Mutational analysis of a nanobody designed against GreA

The target is the bacterial transcription elongation factor GreA: MSDKTYLTKGGYNKLKDELDDLKTNVRQQVLEKITEAKSHGDLSENAEYEAAKEEQAQVESRISTLERVLSTATILDEKDIKTDKVYILTTVLLKDLDRDEEVEYTLVSSEEADSENGKISVKSPIGKNLLGKSVGEIVEIKVPKGIMRYEVLNIKVK

The starting nanobody, numbered sequentially rather than by an antibody scheme, is: EVQLVESGGGLVQPGGSLRLSCAASGFLFYRFDMYWVRQAPGKGLEWVSEIGGSKGTAKYADSVEGRFTISRDNAKNTLYLQMNSLRPEDTAVYYCAKGEEGGIPLPVESLSRGQGTLVTVSS

The predicted pose of the binder on its target:
């Protein structure tokens, strides 16, 4: 219990749904994989069995993490989130200055990251460099293949 | 450790079909966006398709849209690419690639990928 996690109510519910699915469906699916692997031969040399056991460990680790996060998370009301600068749980409209395109990201905790919905971790290279910025600021982010450049166009809460 | 093993490649005539598979292990598959990228002989890596882990939203390069279908089976930790109406220019080594944690769109060259499976479209 060393770090606080901030979530919206929607983010909390999404993580709770993931936890419920892990406990009620995924755990059983992995047990079935383990059982299937046992039916195929000698367990000491069975790569299928070892892979299934590794998956079981990953599933149980994720369950433990989600239980801890959900038990300690602070739920922020959207109306209480300021937009004078980029903060966690703000949505930032950016101009990609190299491609002349607009992109939109919502900054979230790492546990809530979701590229399909434009949610990036505050700990990612882009997220770290956006925190604390104001509208009009240009952000340069060093990546292995060069520098990505963005201008902050707008900050809002969705 | 992350492991991605592609299969299903082969020789096929123009207009034919192939289904590629990618067996994933070493990470919680459902949490990550997954990608197909390809490399034609003598060329760089090209993004072909991607599919999200959350809603399963699929996206395609213009050159393959309407002909290729990406899908995933999270229970089996397997990614698929159904390739229909294949053309000689689709000839390439096809790679399965894993998205990065944290939701960042990275250049395709930066993604963890498998060893690839060769698809040859020729008479």
């Amino acid at each position: 219990m060393s770090d606080k996690t901030y979530l919206t109510k929607g983010g909390y519910n999404k993580l709770k749904d993931e936890l419920d699915d892990l406990k009620t469906n995924v755990r059983q699916q992995v047990l079935e994989k383990i059982t299937e692997a046992k039916s195929h031969g000698d367990l000491s040399e069975n790569a299928e069995y070892e892979a299934a056991k590794e998956e079981q460990a990953q599933v149980e680790s994720r369950i433990s993490t989600l239980e801890r996060v959900l038990s300690t998370a602070t739920i922020l009301d959207e109306k209480d989130i300021k937009t004078d600068k980029v903060y966690i749980l703000t949505t930032v409209l950016l101009k990609d200055l190299d491609r002349d395109e607009e992109v939109e990201y919502t900054l979230v905790s790492s546990e809530e990251a979701d590229s399909e919905n434009g949610k990036i971790s505050v700990k990612s290279p882009i997220g770290k460099n956006l925190l604390g910025k104001s509208v009009g600021e240009i952000v340069e982010i060093k990546v292995p293949k060069g520098i990505m450049r963005y201008e902050v166009l707008n900050i809002k809460v969705k | 450790e992350v492991q991605l093993v592609e299969s299903g490649g082969g020789l096929v005539q123009p207009g034919g079909s192939l289904r590629l598979s990618c067996a994933a292990s070493g990470f919680l598959f459902y949490r990550f966006d997954m990608y197909w990228v390809r490399q034609a002989p003598g060329k760089g890596l090209e993004w072909v398709s991607e599919i999200g882990g959350s809603k399963g939203t699929a996206k395609y390069a213009d050159s393959v849209e309407g002909r290729f279908t990406i899908s995933r089976d999270n229970a089996k930790n397997t990614l698929y690419l159904q390739m229909n109406s294949l053309r000689p220019e689709d000839t390439a080594v096809y790679y399965c690639a894993k998205g990065e944690e944290g939701g960042i769109p990275l250049p395709v060259e930066s993604l963890s990928r498998g060893q690839g499976t060769l698809v040859t479209v020729s008479s």

All structures and outcomes here come from computational prediction, not from laboratory measurement.

The first mutant is R31K+G103A. In the binder, Arg31 of CDR1 lies against target Arg62 despite their shared positive charge, and Gly103 of CDR3 grazes target Ala113, Ser115, Lys119 and Ile120. All told, the mutant is predicted to bind more weakly than the starting design, which remains the current lead. It cannot be placed reliably on the target, so neither mutation can be singled out as the cause.

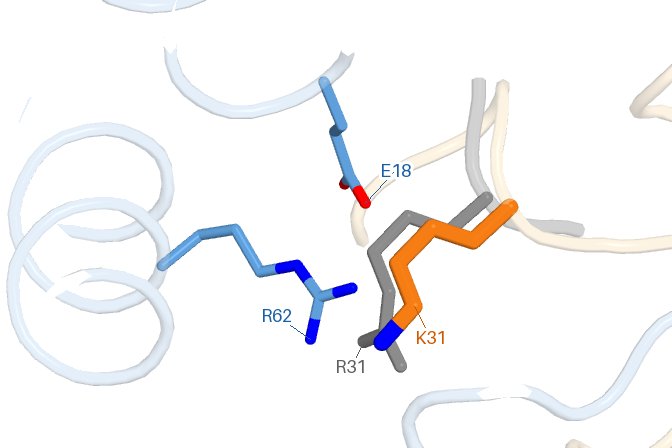
R31K near target Glu18 and Arg62, with the old side chain in gray, the new one in orange and target residues in blue. Here and below, any dashes link polar atoms that lie close in one sampled model; the text goes by what most predictions agree on, which may be fewer bonds.

K55Q changes a CDR2 lysine that hydrogen-bonds to target Asn117 and, through its backbone, to Glu116. Predicted binding holds steady, and the current lead is kept. Gln55 retains the backbone bond and rests against target Glu116 but loses the bond to Asn117, suggesting that a positive charge is dispensable here.

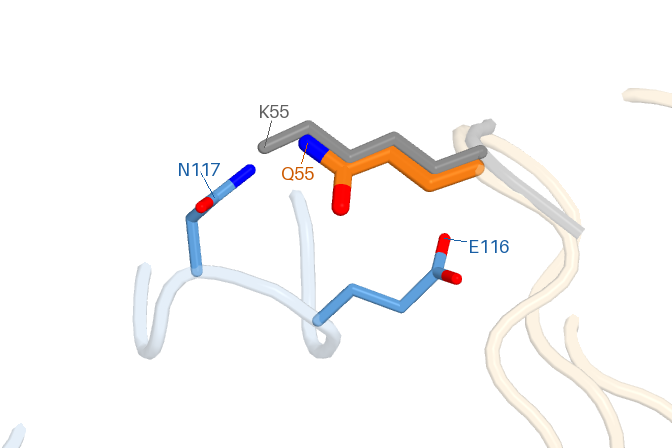
K55Q beside target Glu116 and Asn117.

G56V+E109D alters Gly56 in CDR2, whose backbone bonds to target Glu116, and Glu109 in CDR3, which leans on target Lys145. Bearing these mutations, the binder is expected to bind less strongly. No dependable pose emerges. Valine may strain the loop, or the shorter aspartate may fall short of the lysine, but the two effects are not separated.

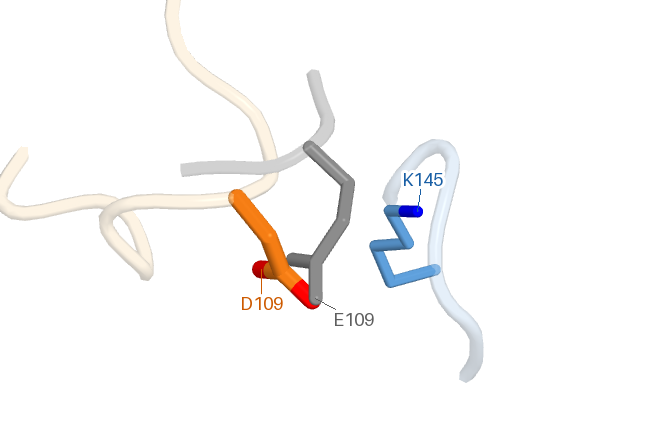
E109D with target Lys145.

S54R replaces a CDR2 serine that hydrogen-bonds to target Lys14 and Asp114 and, through its backbone, to Glu116. Relative to the current lead, the mutant is predicted to bind about equally well, and it is not adopted. Arg54 only brushes target Lys14, Glu18 and Glu116, so the serine's bonds appear to bring little net benefit in this design.

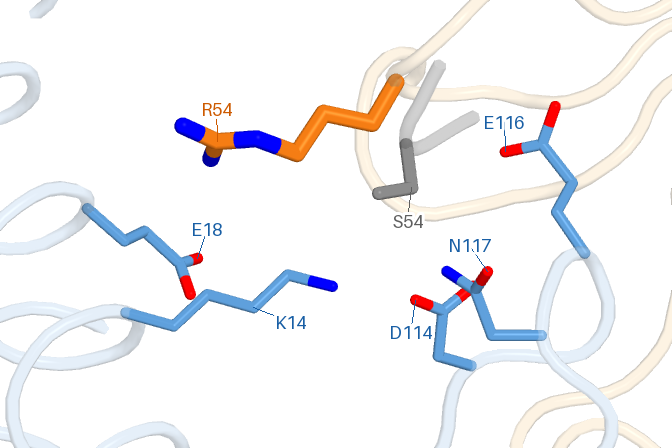
S54R among target Lys14, Glu18, Asp114, Glu116 and Asn117.

K55R returns to the binder lysine that bonds to target Glu116 and Asn117. The predicted effect is that binding gets weaker. The complex is too uncertain for contacts to be assigned. Since charge is conserved and glutamine is tolerated, the bulkier guanidinium group may be the difficulty.

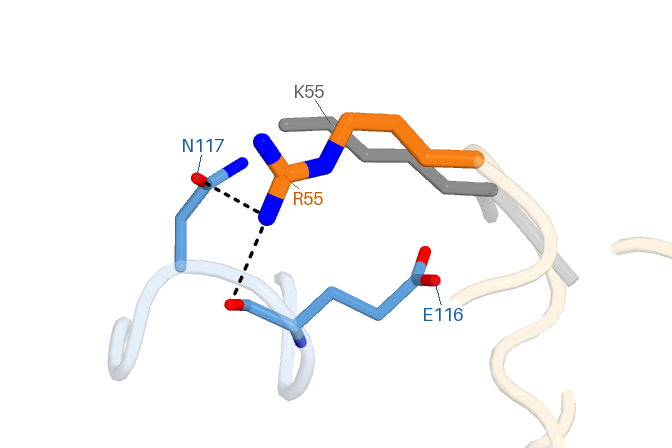
K55R next to target Glu116 and Asn117.

K55S+T57S shortens that same lysine together with binder Thr57, which holds target Glu116 through packing and through backbone and side-chain hydrogen bonds. Set against the current lead, this mutant is a weaker binder in the prediction. Its position on the target is unresolved. Losing the threonine methyl group could loosen the fit around Glu116, although either mutation may be responsible.

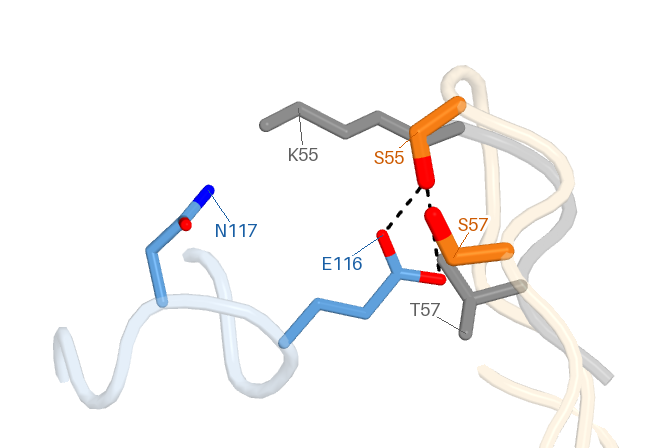
K55S+T57S with target Glu116 and Asn117.

L28Y+G52Q enlarges two binder residues: Leu28 in CDR1, nestled against target Gln58, Val59 and Arg62, and Gly52 in CDR2, which just reaches target Glu116. Overall, the mutant is predicted to bind far more weakly. No reliable pose is available to explain this, though crowding is plausible either at the target helix or beside Glu116.

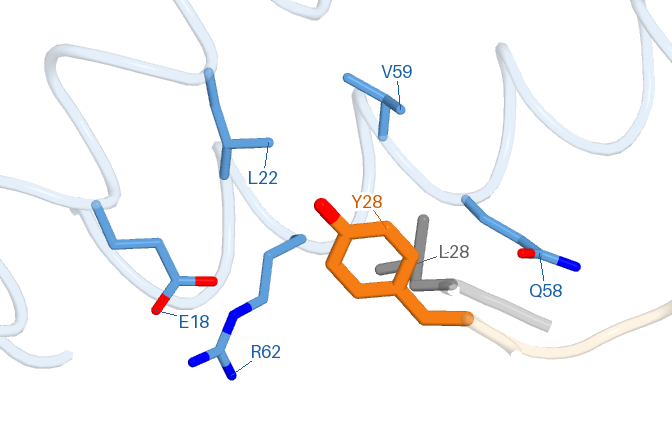
L28Y among target Glu18, Leu22, Gln58, Val59 and Arg62.

L106G removes the side chain of a CDR3 leucine that has no consistent contact with the target. Predicted binding improves greatly, and this mutant becomes the current lead. Gly106 itself only skims target Pro125, Lys142, Val143 and Pro144, but binder Tyr35 and Trp47 now settle against Pro144, with Trp47 also meeting target Lys145. In exchange, binder Tyr30 and Ile104 stop packing against target Glu18 and Ser124, respectively, and binder Ala75 loses its backbone bond to target Lys33. The small, flexible glycine probably lets the nanobody shift so that its aromatic rings reach the nonpolar proline ring.

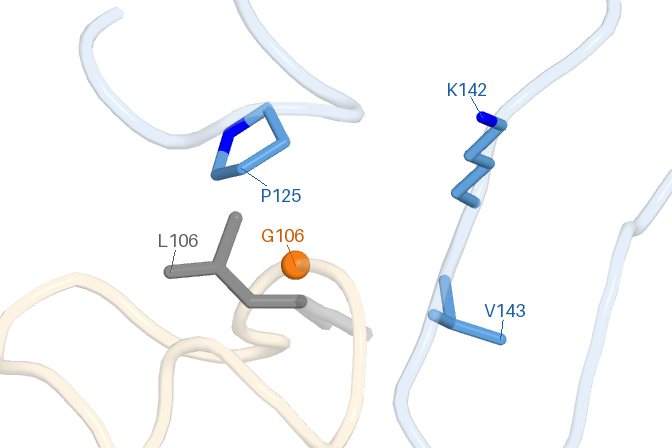
L106G near target Pro125, Lys142 and Val143, with the old binder superimposed on the new pose.

S54K+K55D is made on this new background, where binder Ser54 bonds to target Asp114 and Glu116, and binder Lys55 bonds to target Glu116 and Asn117 while lying against the former. With both mutations, the binder is computed to bind less strongly. Lys54 keeps only the backbone bond to Glu116, and binder Gly53 loses its own. Asp55 preserves the earlier contacts but brings a negative charge close to Glu116. Repulsion and lost hydrogen bonds may both contribute.

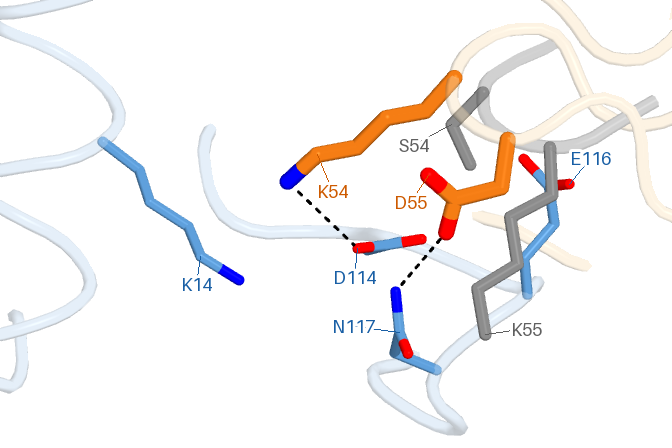
S54K+K55D beside target Lys14, Asp114, Glu116 and Asn117.

Y30W+G103R changes binder Tyr30, which hydrogen-bonds to target Glu18, and binder Gly103, in light contact with target Ala113 and Ser115. Compared with the current lead, the mutant is expected to bind worse. Trp30 trades the hydrogen bond for contact with target Leu22. Arg103 presses against target Ser121 and Ser124, while its neighbor Gly102 loses a backbone-to-backbone bond with Ser121. The added packing seemingly fails to repay the two lost bonds.

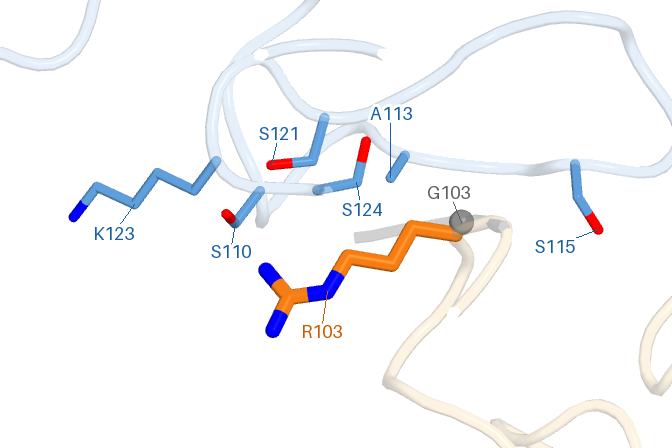
G103R among target Ser110, Ala113, Ser115, Ser121, Lys123 and Ser124.

S54R+V108I alters the serine that bonds to target Asp114 and Glu116, along with Val108 in CDR3, which rests on target Pro144. The computed effect is stronger binding, and both mutations join L106G in the current lead. Arg54 forms a salt bridge with Asp114 and keeps the backbone bond to Glu116, while Ile108 stays on Pro144 with a larger nonpolar side chain. Either could account for the gain. S54R alone was neutral in the starting design, but it made no salt bridge there.

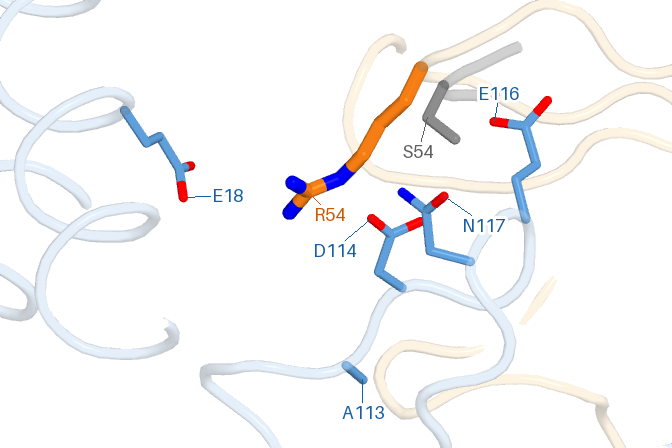
S54R with target Glu18, Ala113, Asp114, Glu116 and Asn117.

P107S replaces a CDR3 proline that sits against target Lys142. Next to the current lead, the mutant is modelled as a weaker binder. Ser107 hardly reaches Lys142, binder Leu111 comes off target Pro144, and binder Glu1 approaches the like-charged target Glu54. Binder Asp33 is no longer close to target Glu116. Proline probably supplies both a packing surface and the stiffness that positions the loop.

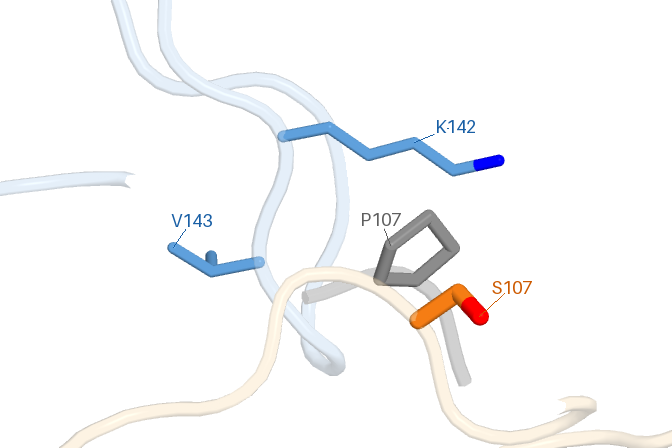
P107S beside target Lys142 and Val143.

G52A+R54K adds a methyl group to binder Gly52, at the edge of target Glu116, and replaces the arginine paired with target Asp114. Taken together, these mutations are predicted to weaken binding severely. Ala52 now presses on Glu116, while Lys54 loses the salt bridge and sits near the positively charged target Lys14. Binder Lys55 and Thr57 also lose, respectively, a bond to target Asn117 and a backbone bond to Glu116. The grip of CDR2 appears disturbed, though the share of each mutation is unknown.

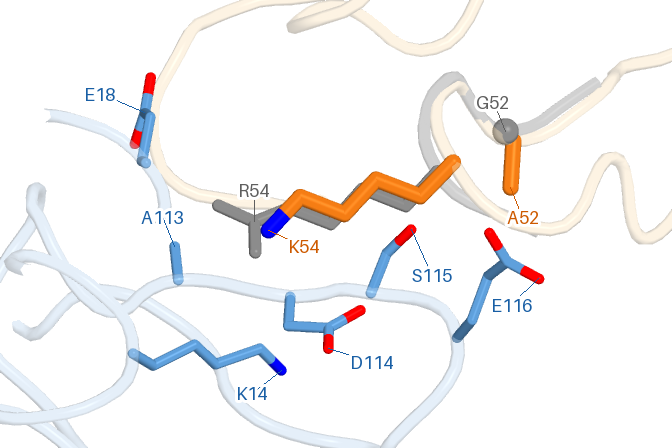
G52A+R54K among target Lys14, Glu18, Ala113, Asp114, Ser115 and Glu116.

P105T changes another CDR3 proline, this one lying on target Pro144. Predicted binding deteriorates relative to the current lead. Thr105 still contacts Pro144, and the only loss is the proximity of binder Asp33 to the like-charged target Glu116, so the contacts do not explain the result. Reduced loop rigidity is one possibility.

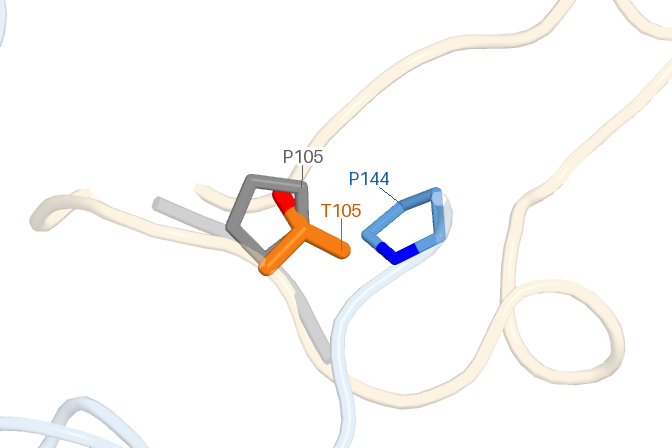
P105T next to target Pro144.

G106W puts a large aromatic side chain on the glycine that skims target Pro125 and Lys142 to Pro144. Carrying this mutation, the binder is expected to bind far less strongly. Trp106 packs against target Pro125, Val143 and Pro144, and binder Tyr30, Pro105 and Ser110 gain contacts with target Glu18, Tyr105 and Pro144, respectively. However, binder Tyr35 and Trp47 both leave Pro144. The tryptophan seems to act as a wedge, displacing contacts worth more than those it creates.

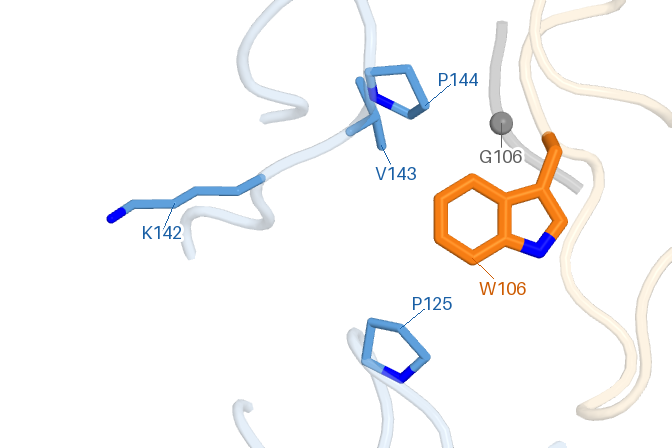
G106W near target Pro125, Lys142, Val143 and Pro144, with the old binder superimposed on the new pose.

G106V+I108V places a branched side chain on the same lightly contacting glycine and returns binder Ile108, which rests on target Pro144, to valine. Relative to the current lead, the mutant is predicted to bind much worse. It yields no trustworthy pose, and this pair alone cannot show which mutation matters.

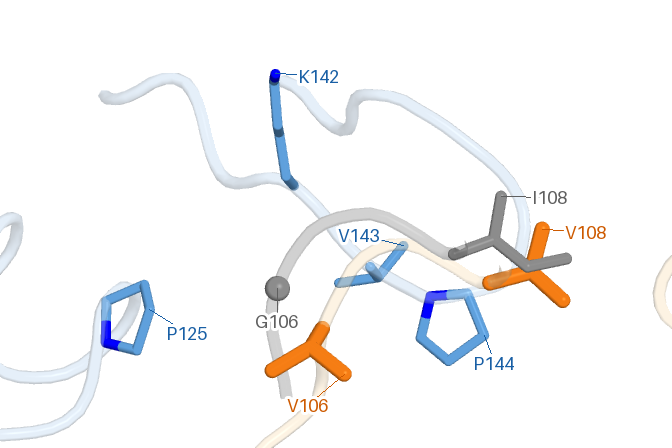
G106V+I108V with target Pro125, Lys142, Val143 and Pro144.

G106V alone changes the glycine beside target Pro125 and Lys142 to Pro144 while leaving binder Ile108 in place. The expected effect is again much weaker binding, with no reliable pose. Valine at position 106 is thus sufficient for a large predicted loss. Leucine, tryptophan and valine all fare far worse than glycine, which suggests a need for minimal bulk or for a backbone conformation that glycine adopts most easily.

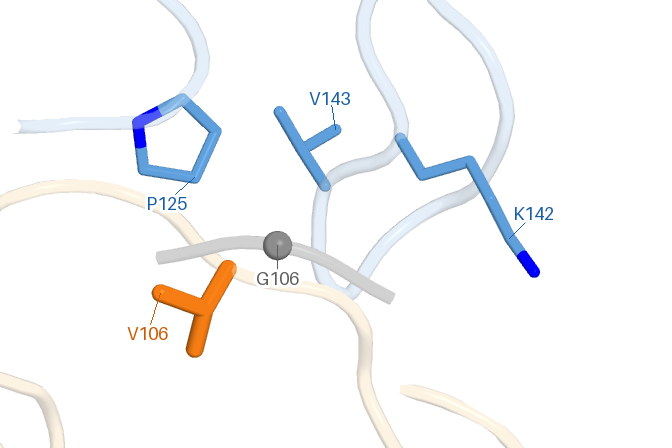
G106V beside target Pro125, Lys142 and Val143.

R31E reverses the charge of the CDR1 arginine that lies against target Arg62. Set against the current lead, the mutant is computed to be a weaker binder. Glu31 forms a salt bridge with Arg62, but it no longer packs there and it lies close to the negatively charged target Glu18. With both charges on this part of the target, the reversal probably exchanges one repulsion for another while sacrificing packing.

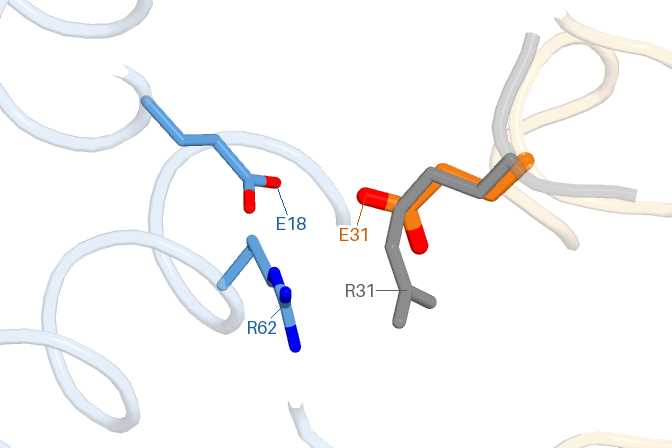
R31E with target Glu18 and Arg62.

The best design is therefore S54R+L106G+V108I. It is predicted to bind far more strongly than the starting nanobody, and its modelled interface is of moderate confidence.

Its sequence is: EVQLVESGGGLVQPGGSLRLSCAASGFLFYRFDMYWVRQAPGKGLEWVSEIGGRKGTAKYADSVEGRFTISRDNAKNTLYLQMNSLRPEDTAVYYCAKGEEGGIPGPIESLSRGQGTLVTVSS

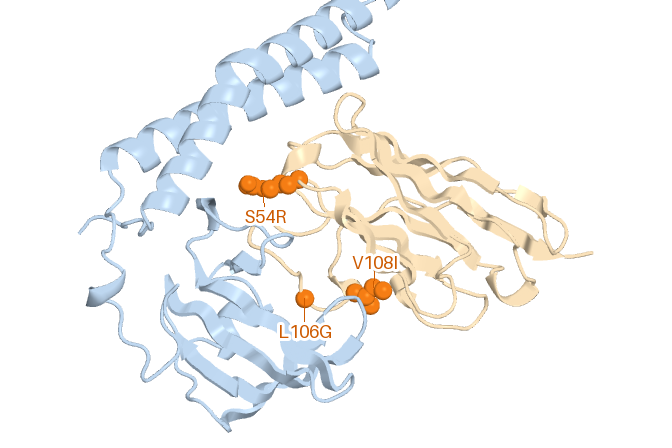
The final complex, with the target in pale blue, the binder in pale orange and the side chains that differ from the start as orange spheres.

The predictions favor a binder that surrounds target Pro144 with aromatic and nonpolar side chains, here Tyr35, Trp47, Pro105, Ile108 and Leu111. Glycine at binder position 106 gives the largest gain, apparently by letting this cluster form, and the prolines on either side of it outperform the small polar residues tried in their place. Nearby, binder Ile104 packs against target Tyr105 and Val143, and binder Gly102 pairs its backbone with that of target Ser121.

At the target's acidic loop, the predictions favor a CDR2 whose backbone, from residue 53 to 57, hydrogen-bonds to target Glu116. The preferred binder residues are glycine at 52 and 56, threonine at 57 and arginine at 54 to reach target Asp114, although these preferences rest on double mutants. Position 55 accepts lysine or glutamine better than arginine. Against the target helix bearing Gln58, Val59 and Arg62, the best design retains the packing of binder Leu28 and Arg31. The changes to avoid are added bulk at binder position 106, loss of its flanking prolines and, more tentatively, larger residues at 52 or 103 and acidic residues at 31 or 55, where the target already presents a negative charge.